# Varying a minibinder against glutaredoxin-1

The binder covers a patch of glutaredoxin-1 from Rhabditida where two loops meet the start of a helix. Two tyrosines and a proline lie there among lysines and serines. All structures and effects on binding described here are computed, not measured.

Target sequence: MANTAVMKLSTPVLQAGATQRQQSEAKYSMFNIKMSNVKNYVDALIASKKVVVFSKSYCPYCTKARKALASFPLKEDALEWIEINERSDCSQIQDYLLSVTGSRSVPRVFIGGEFFGGGDQTAAAKQSGLLEKKLRAVAAI

Starting binder, 80 residues: NSQLEEILRLAETPEMLELAEEMLEVGETPEDTIAYLYFARERRRRARAQGKKIPPFKEINREFFERLSPIKARRAAAAQ

Backbone model:
């Protein structure tokens, strides 16, 4: 009749009766695992695409960066645009971005695997010609 | 301080508070941040009063920043 196979659960189960120290140590370990996963994800992404932007969908500074980048004929698959505001790991992504760029703010724009700037810096770089120069240097256009 | 307290009082939703925090983080003045919050509150109030759907924050925020950009340009020019 019905299949009674038990799905394996991947979620850790905390033991009842753990001491305050043991509970704090478990929480600290879970935080480190989440940060390690986020670090690996972010680092791999910025290394794999010519332009990577971390964004929030309602943020006008992200719109400013998008308009600056959209003014250029970016090659297919050159741009990865990540909206983070609906993700469960949003805060961890912002914490990691703080550690590698100096700010939690969005957008965080990476070009050629290097942090390029936020929204205002990207728009200013378009006006000065520096954005075009950087995009050509990494063959994104 | 009293401007931070006003920001906390004026933010009706987490999205409003989050944008206000982003504004301060990127260096906008508390005055412009407070102006955003009043603008967003009024835009939402007007829609409710007219029996209309409240606009998404993406639209409210775009509308405000389209107004803010020329104001900031005039301030920069006047400061020279």
């Amino acid at each position: 009749m019905a299949n009674t196979a038990v799905m394996k659960l991947s979620t850790p189960v905390l033991q009842a009766g753990a001491t305050q120290r043991q509970q704090s140590e478990a929480k600290y370990s879970m935080f480190n695992i989440k940060m390690s996963n986020v670090k690996n994800y972010v680092d791999a992404l910025i290394a794999s695409k010519k332009v990577v932007v971390f964004s929030k969908s309602y943020c006008p500074y992200c719109t400013k960066a998008r308009k600056a980048l959209a003014s250029f004929p970016l090659k297919e698959d050159a741009l990865e645009w990540i909206e983070i505001n609906e993700r469960s790991d949003c805060s961890q992504i912002q914490d990691y971005l703080l550690s590698v760029t100096g700010s939690r703010s969005v957008p965080r724009v990476f070009i050629g695997g290097e942090f390029f700037g936020g929204g205002d810096q990207t728009a200013a770089a378009k006006q000065s010609g520096l954005l075009e120069k950087k995009l050509r240097a990494v063959a994104a256009i | 301080n009293s401007q931070l307290e006003e920001i906390l009082r004026l933010a009706e939703t987490p999205e409003m508070l989050e944008l206000a925090e982003e504004m301060l983080e990127v260096g906008e003045t508390p005055e412009d941040t407070i102006a955003y919050l009043y603008f967003a509150r009024e835009r939402r109030r007007r829609a409710r009063a007219q029996g209309k759907k409240i606009p998404p924050f993406k639209e409210i925020n775009r509308e405000f920043f389209e107004r803010l950009s020329p104001i900031k340009a005039r301030r920069a020019a006047a400061a020279q």

The binder faces this patch with helix 2, the loop after it, and helix 4. Each variant is made from and compared with the baseline, the best design so far.

## E28D

Binder Glu28, in the loop, hydrogen-bonds to target Tyr61 and rests against it. What does E28D do to binding?

It sharply weakens predicted binding and is dropped. The variant has no reliable placement on the target. Aspartate keeps the charge but is one carbon shorter, so reach probably matters here.

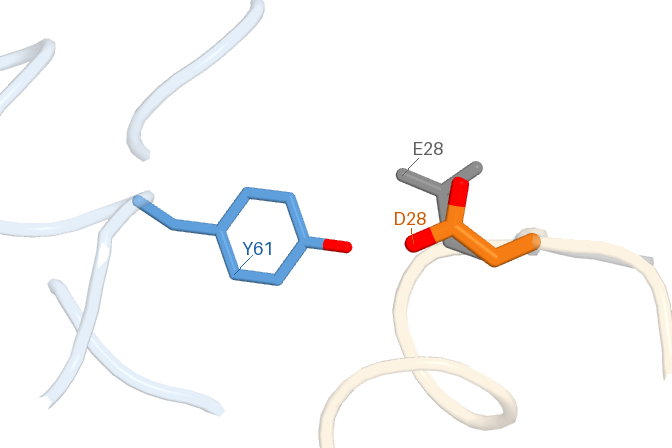
E28D overlaid on the baseline pose, with the old side chain in gray, the new one in orange and target Tyr61 in blue. Only one of the repeated predictions is pictured each time, with dashes for its possible hydrogen bonds; a bond that most other predictions lack is treated as absent in the text.

## E18L and E28L

Binder Glu18, on helix 2, forms a salt bridge with target Lys56 and a hydrogen bond to target Tyr58, while binder Glu28 bonds to target Tyr61. Is a variant with leucine at both positions going to bind worse?

Yes, far worse in the prediction, and the baseline stays. No dependable pose emerges. Leucine side chains cannot make these polar bonds, a likely cause, though the two losses cannot be weighed separately.

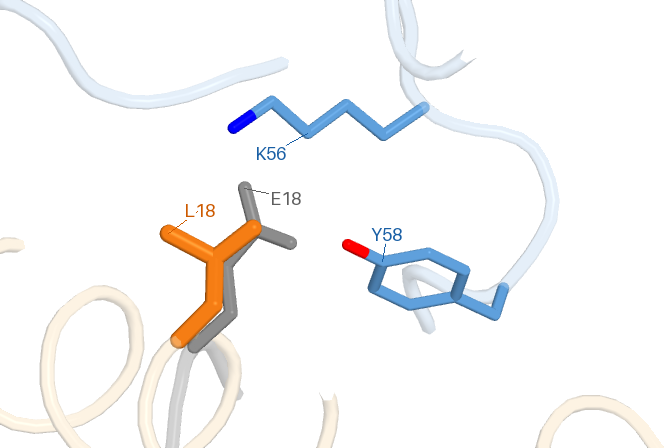
E18L overlaid on the baseline pose, with target Lys56 and Tyr58.

## E28W

Tryptophan replaces binder Glu28, the hydrogen-bond partner of target Tyr61. After E28W, does the binder bind more or less avidly?

Much less avidly, the prediction suggests, so glutamate stays. The binding geometry becomes uncertain. A bulky, uncharged ring may fit poorly where a slender acid meets the tyrosine.

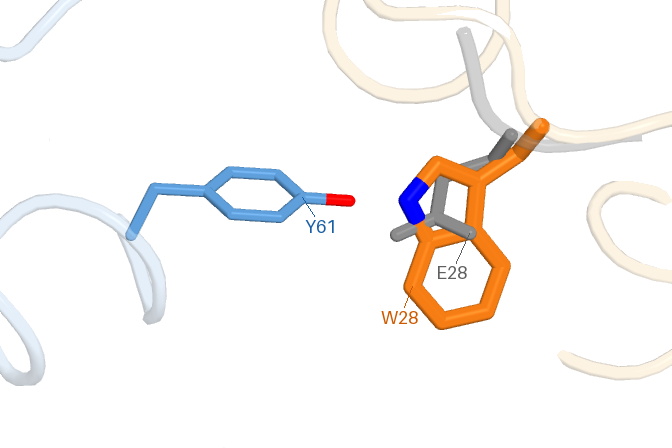
E28W superimposed on the baseline pose beside target Tyr61.

## V26L

Binder Val26, on helix 2, sits against target Tyr61. Were the binder to carry V26L, how would it fare against the baseline?

It is predicted to fare worse, and valine is kept. The variant cannot be placed with confidence, so contacts offer no explanation. Both residues are hydrophobic, which suggests that leucine's particular shape is at fault.

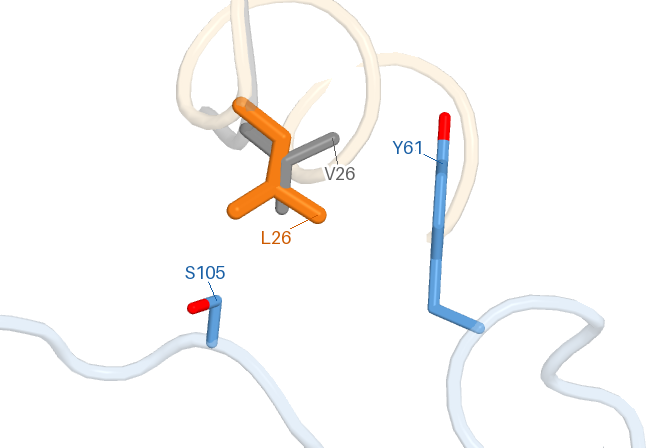
V26L with target Tyr61 and Ser105.

## S69E

Binder Ser69, on helix 4, makes no lasting contact with the target. What does S69E do to binding?

It strengthens predicted binding and enters the baseline. Binder Glu69 forms a salt bridge with target Lys64. The longer, negative side chain apparently reaches a positive charge that serine leaves unused.

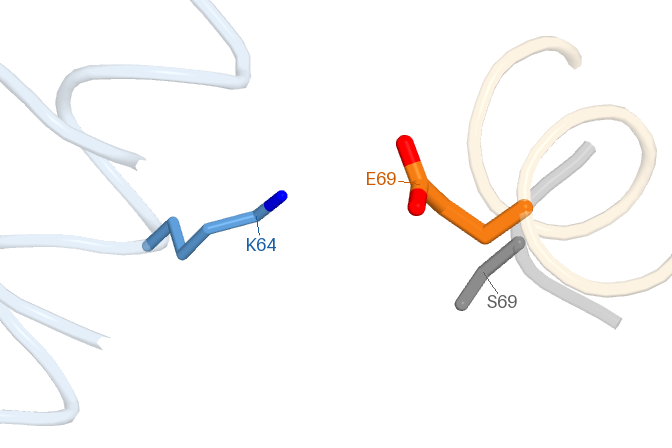
S69E with target Lys64.

## E22M

Binder Glu22, on helix 2, lies against target Ser105 and Val106 and hydrogen-bonds to the latter's backbone. Is the E22M variant going to bind worse?

No, it is predicted to bind far better and becomes the baseline. Binder Met22 touches target Val106 without the hydrogen bond. Binder Glu18 gains a hydrogen bond to target Gln94, binder Glu25 trades packing for a hydrogen bond at target Ser105, and binder Phe57 meets target Tyr58, although binder Glu28 stops resting on target Tyr61. Burying a charge means stripping away its water, and methionine plausibly fills this spot at less cost.

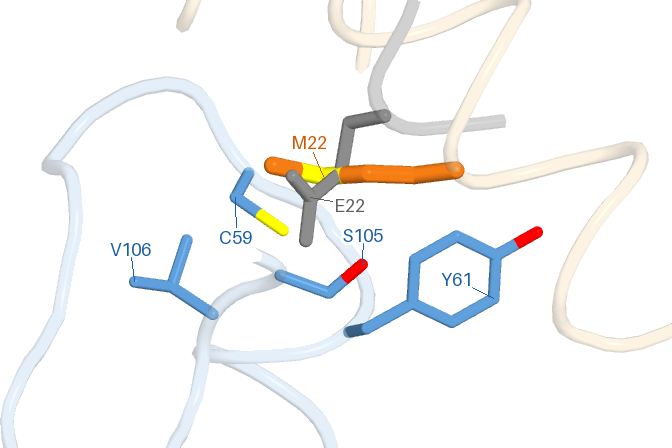
E22M among target Cys59, Tyr61, Ser105 and Val106.

## E18H and K58Q

Binder Glu18 pairs with target Lys56 and hydrogen-bonds to target Tyr58 and Gln94. Binder Lys58, on helix 4, only grazes target Ser57 and Tyr58. After E18H and K58Q, is binding more or less avid?

Much less avid, as modelled, and neither change is kept. No trustworthy pose is found. Losing the salt bridge is a plausible cause, but K58Q may contribute.

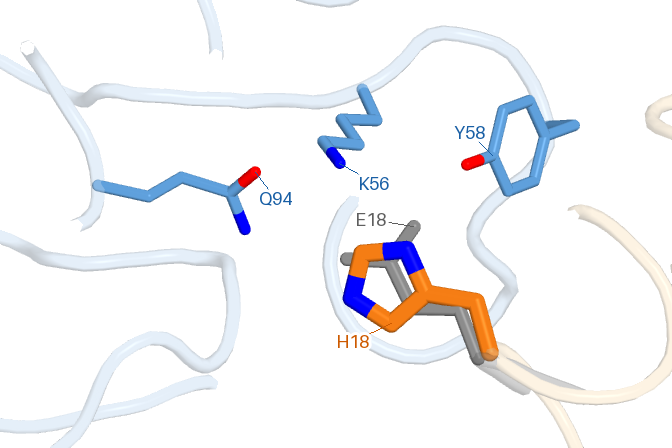
E18H overlaid on the baseline pose, with target Lys56, Tyr58 and Gln94.

## E15F

Binder Glu15, on helix 2, leans on target Tyr58. How would a binder carrying E15F fare relative to the baseline?

Far worse, by prediction, so the change is discarded. Binder Phe15 still touches that tyrosine, but binder Glu18, Met22 and Phe57 lose contacts with target Gln94, Val106 and Tyr58, respectively. The rigid ring may nudge the binder out of position.

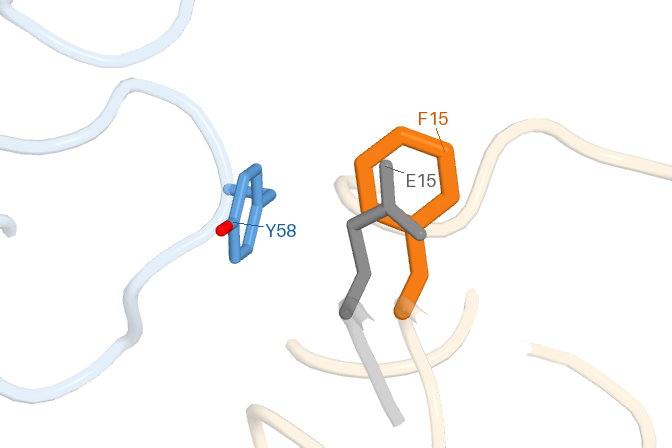
E15F beside target Tyr58.

## E18D

Aspartate shortens binder Glu18, which bonds to target Lys56, Tyr58 and Gln94. What does E18D do to binding?

It greatly strengthens computed binding and is carried forward. Binder Asp18 keeps the salt bridge to target Lys56 and the hydrogen bond to target Tyr58, and now nestles against that tyrosine while letting go of target Gln94. Binder Met22 gains contact with target Cys59, binder Glu28 again rests on target Tyr61, and binder Glu25 loses its bond to target Ser105. The shorter acid may let helix 2 settle closer.

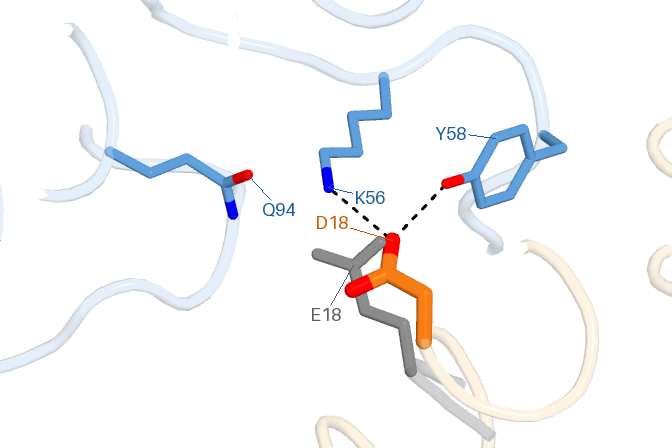
E18D with target Lys56, Tyr58 and Gln94.

## F65A

Binder Phe65, on helix 4, covers target Pro60 and Tyr61. Is the F65A variant going to bind worse?

Yes, predicted binding is far worse, and phenylalanine stays. Binder Ala65 reaches only the proline, and binder Glu28 also loses its packing against target Tyr61. A methyl group probably leaves a gap where the ring shields nonpolar surface from water.

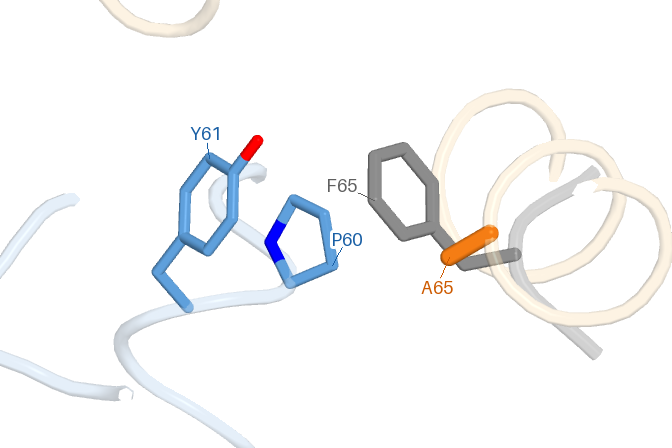
F65A with target Pro60 and Tyr61.

## M23Q and E25K

On helix 2, binder Met23 touches target Tyr61 and binder Glu25 hydrogen-bonds to target Ser103. After M23Q and E25K, does the binder hold on more or less avidly?

Far less avidly, the computation suggests, and the baseline stands. The pose is too uncertain to read. Making a greasy contact polar could hurt, as could placing a positive charge near target Arg104, but this variant separates neither effect.

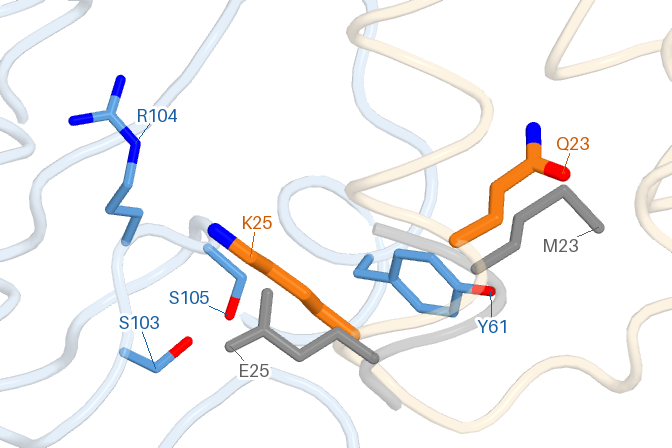
E25K and M23Q overlaid on the baseline pose, with target Tyr61, Ser103, Arg104 and Ser105.

## V26H

Binder Val26 lies against target Tyr61. Were the binder to carry V26H, how would it compare with the baseline?

It is expected to be about on par, and valine remains. Binder His26 keeps the tyrosine contact, while binder Met22 loses touch with target Ser105 and Val106. Since histidine is tolerated where leucine, on an earlier baseline, is not, size alone seems a poor guide. A flat ring may be easier to accommodate.

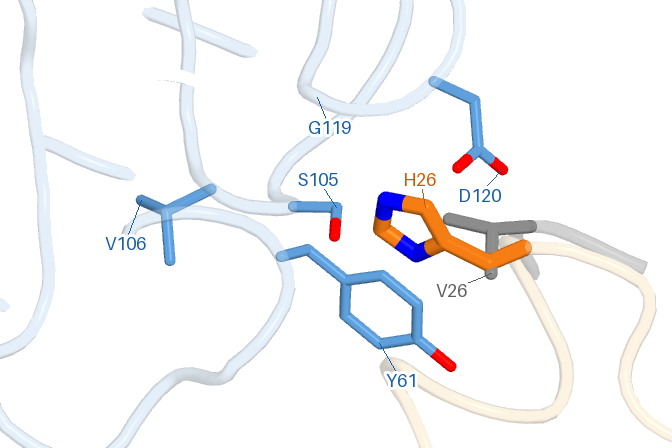
V26H with target Tyr61, Ser105, Val106, Gly119 and Asp120.

## F57I and R62E

On helix 4, binder Phe57 rests on target Tyr58, while binder Arg62 has no consistent target partner. What do F57I and R62E do to binding?

Together they strengthen predicted binding, and both join the baseline. Binder Ile57 keeps the tyrosine contact and binder Glu62 just brushes target Thr63. Binder Leu19 now meets target Tyr61, and binder Lys58 settles against target Tyr58. Snugger packing or a more favorable charge near the target's helix could be responsible, so neither change earns the credit alone.

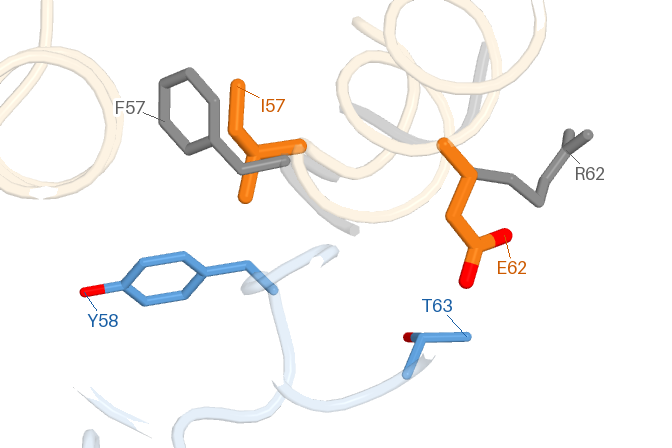
F57I and R62E with target Tyr58 and Thr63.

## E28I

Binder Glu28 still hydrogen-bonds to target Tyr61 and lies alongside it. Is the E28I variant going to bind worse?

Yes, much worse as modelled, and it is set aside. Binder Ile28 scarcely reaches the tyrosine, and binder Ile57 parts from target Tyr58, although binder Glu25 gains a hydrogen bond to target Ser105. Isoleucine seems to lack both the reach and the polar tip that suit this position.

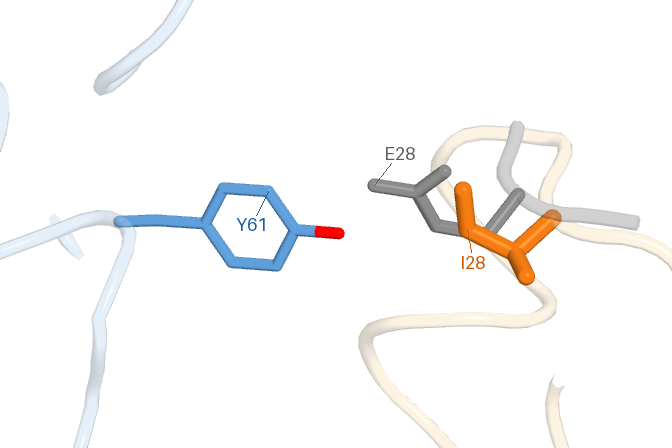
E28I beside target Tyr61.

## E15D and E69L

Binder Glu15 touches target Tyr58, and binder Glu69 pairs with target Lys64. After E15D and E69L, is binding more or less avid?

Less avid, according to the prediction, so both glutamates stay. Binder Asp15 keeps its tyrosine contact, but binder Leu69 finds no stable partner and binder Leu19 loses target Tyr61. The missing salt bridge is a likely cause, consistent with S69E, though E15D may share the blame.

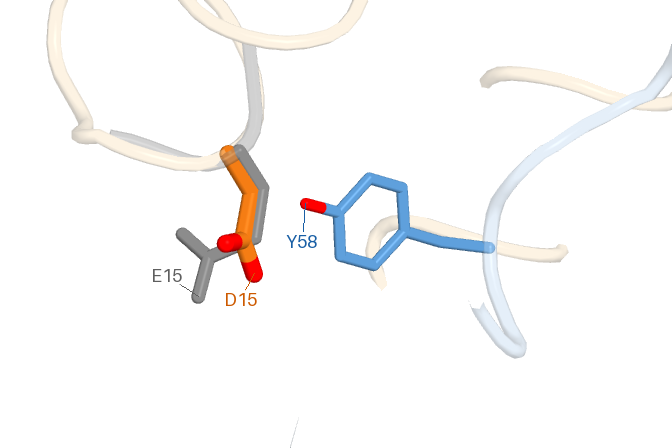
E15D beside target Tyr58.

## E28W and K58N

Binder Glu28 bonds to and rests on target Tyr61. Binder Lys58 hydrogen-bonds to the backbone of target Ser57 and lies along target Tyr58. How would a binder with E28W and K58N fare?

It is predicted to fall far below the baseline, and neither change is adopted. Binder Trp28 keeps a hydrogen bond but not the packing, while binder Asn58 keeps the packing but not the backbone bond. Binder Glu25 gains a bond to target Ser105. Tryptophan also does badly alone, so a hydrogen bond by itself may be insufficient at that position. The share due to K58N is unknown.

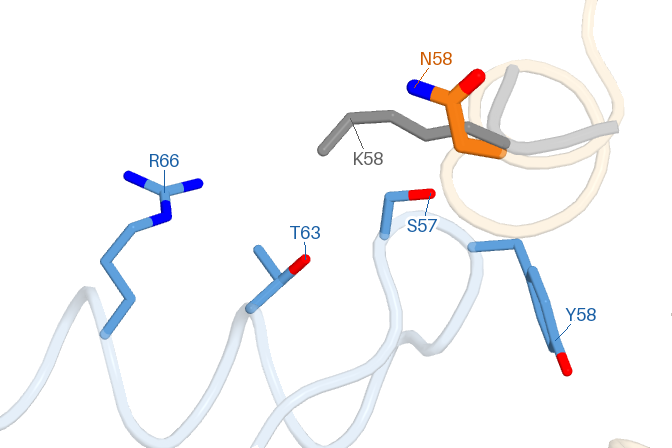
K58N with target Ser57, Tyr58, Thr63 and Arg66.

## E18D, E22M, F57I, R62E and S69E together

The best design overall carries these five changes. Its modelled interface is confident, and it is predicted to bind far better than the starting binder.

Final sequence: NSQLEEILRLAETPEMLDLAEMMLEVGETPEDTIAYLYFARERRRRARAQGKKIPPIKEINEEFFERLEPIKARRAAAAQ

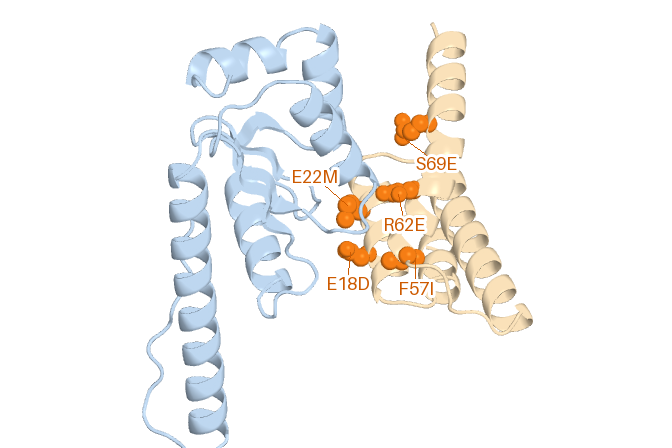
The whole final complex, with the target in pale blue, the binder in pale orange and the side chains that differ from the start as orange spheres.

## What this target wants from a binder

The predictions favor a largely nonpolar cover over target Pro60 and Tyr61, supplied by binder Leu19, Met22, Met23, Val26 and Phe65. Methionine at binder position 22, which also reaches target Cys59, Ser105 and Val106, does much better than glutamate. The large ring at binder position 65 does much better than alanine, and position 26 accepts valine or histidine more readily than leucine.

Around this cover, the predictions favor acids of suitable length: short binder Asp18 for target Lys56 and Tyr58, longer binder Glu28 for target Tyr61, and binder Glu69 for target Lys64. Binder Glu15, Ile57, Lys58 and Asn61 surround target Tyr58, and binder Glu25 bonds to target Ser103. Binder Ile57 and Glu62 are supported only as a pair.

On the binder, the predictions argue against replacing Glu28 with a shorter, aliphatic or bulky residue, putting phenylalanine at position 15, or trimming Phe65. With less certainty, because these changes come in pairs, they also discourage removing the acid at position 18 or 69, shortening Lys58, and combining a polar residue at 23 with a positive charge at 25.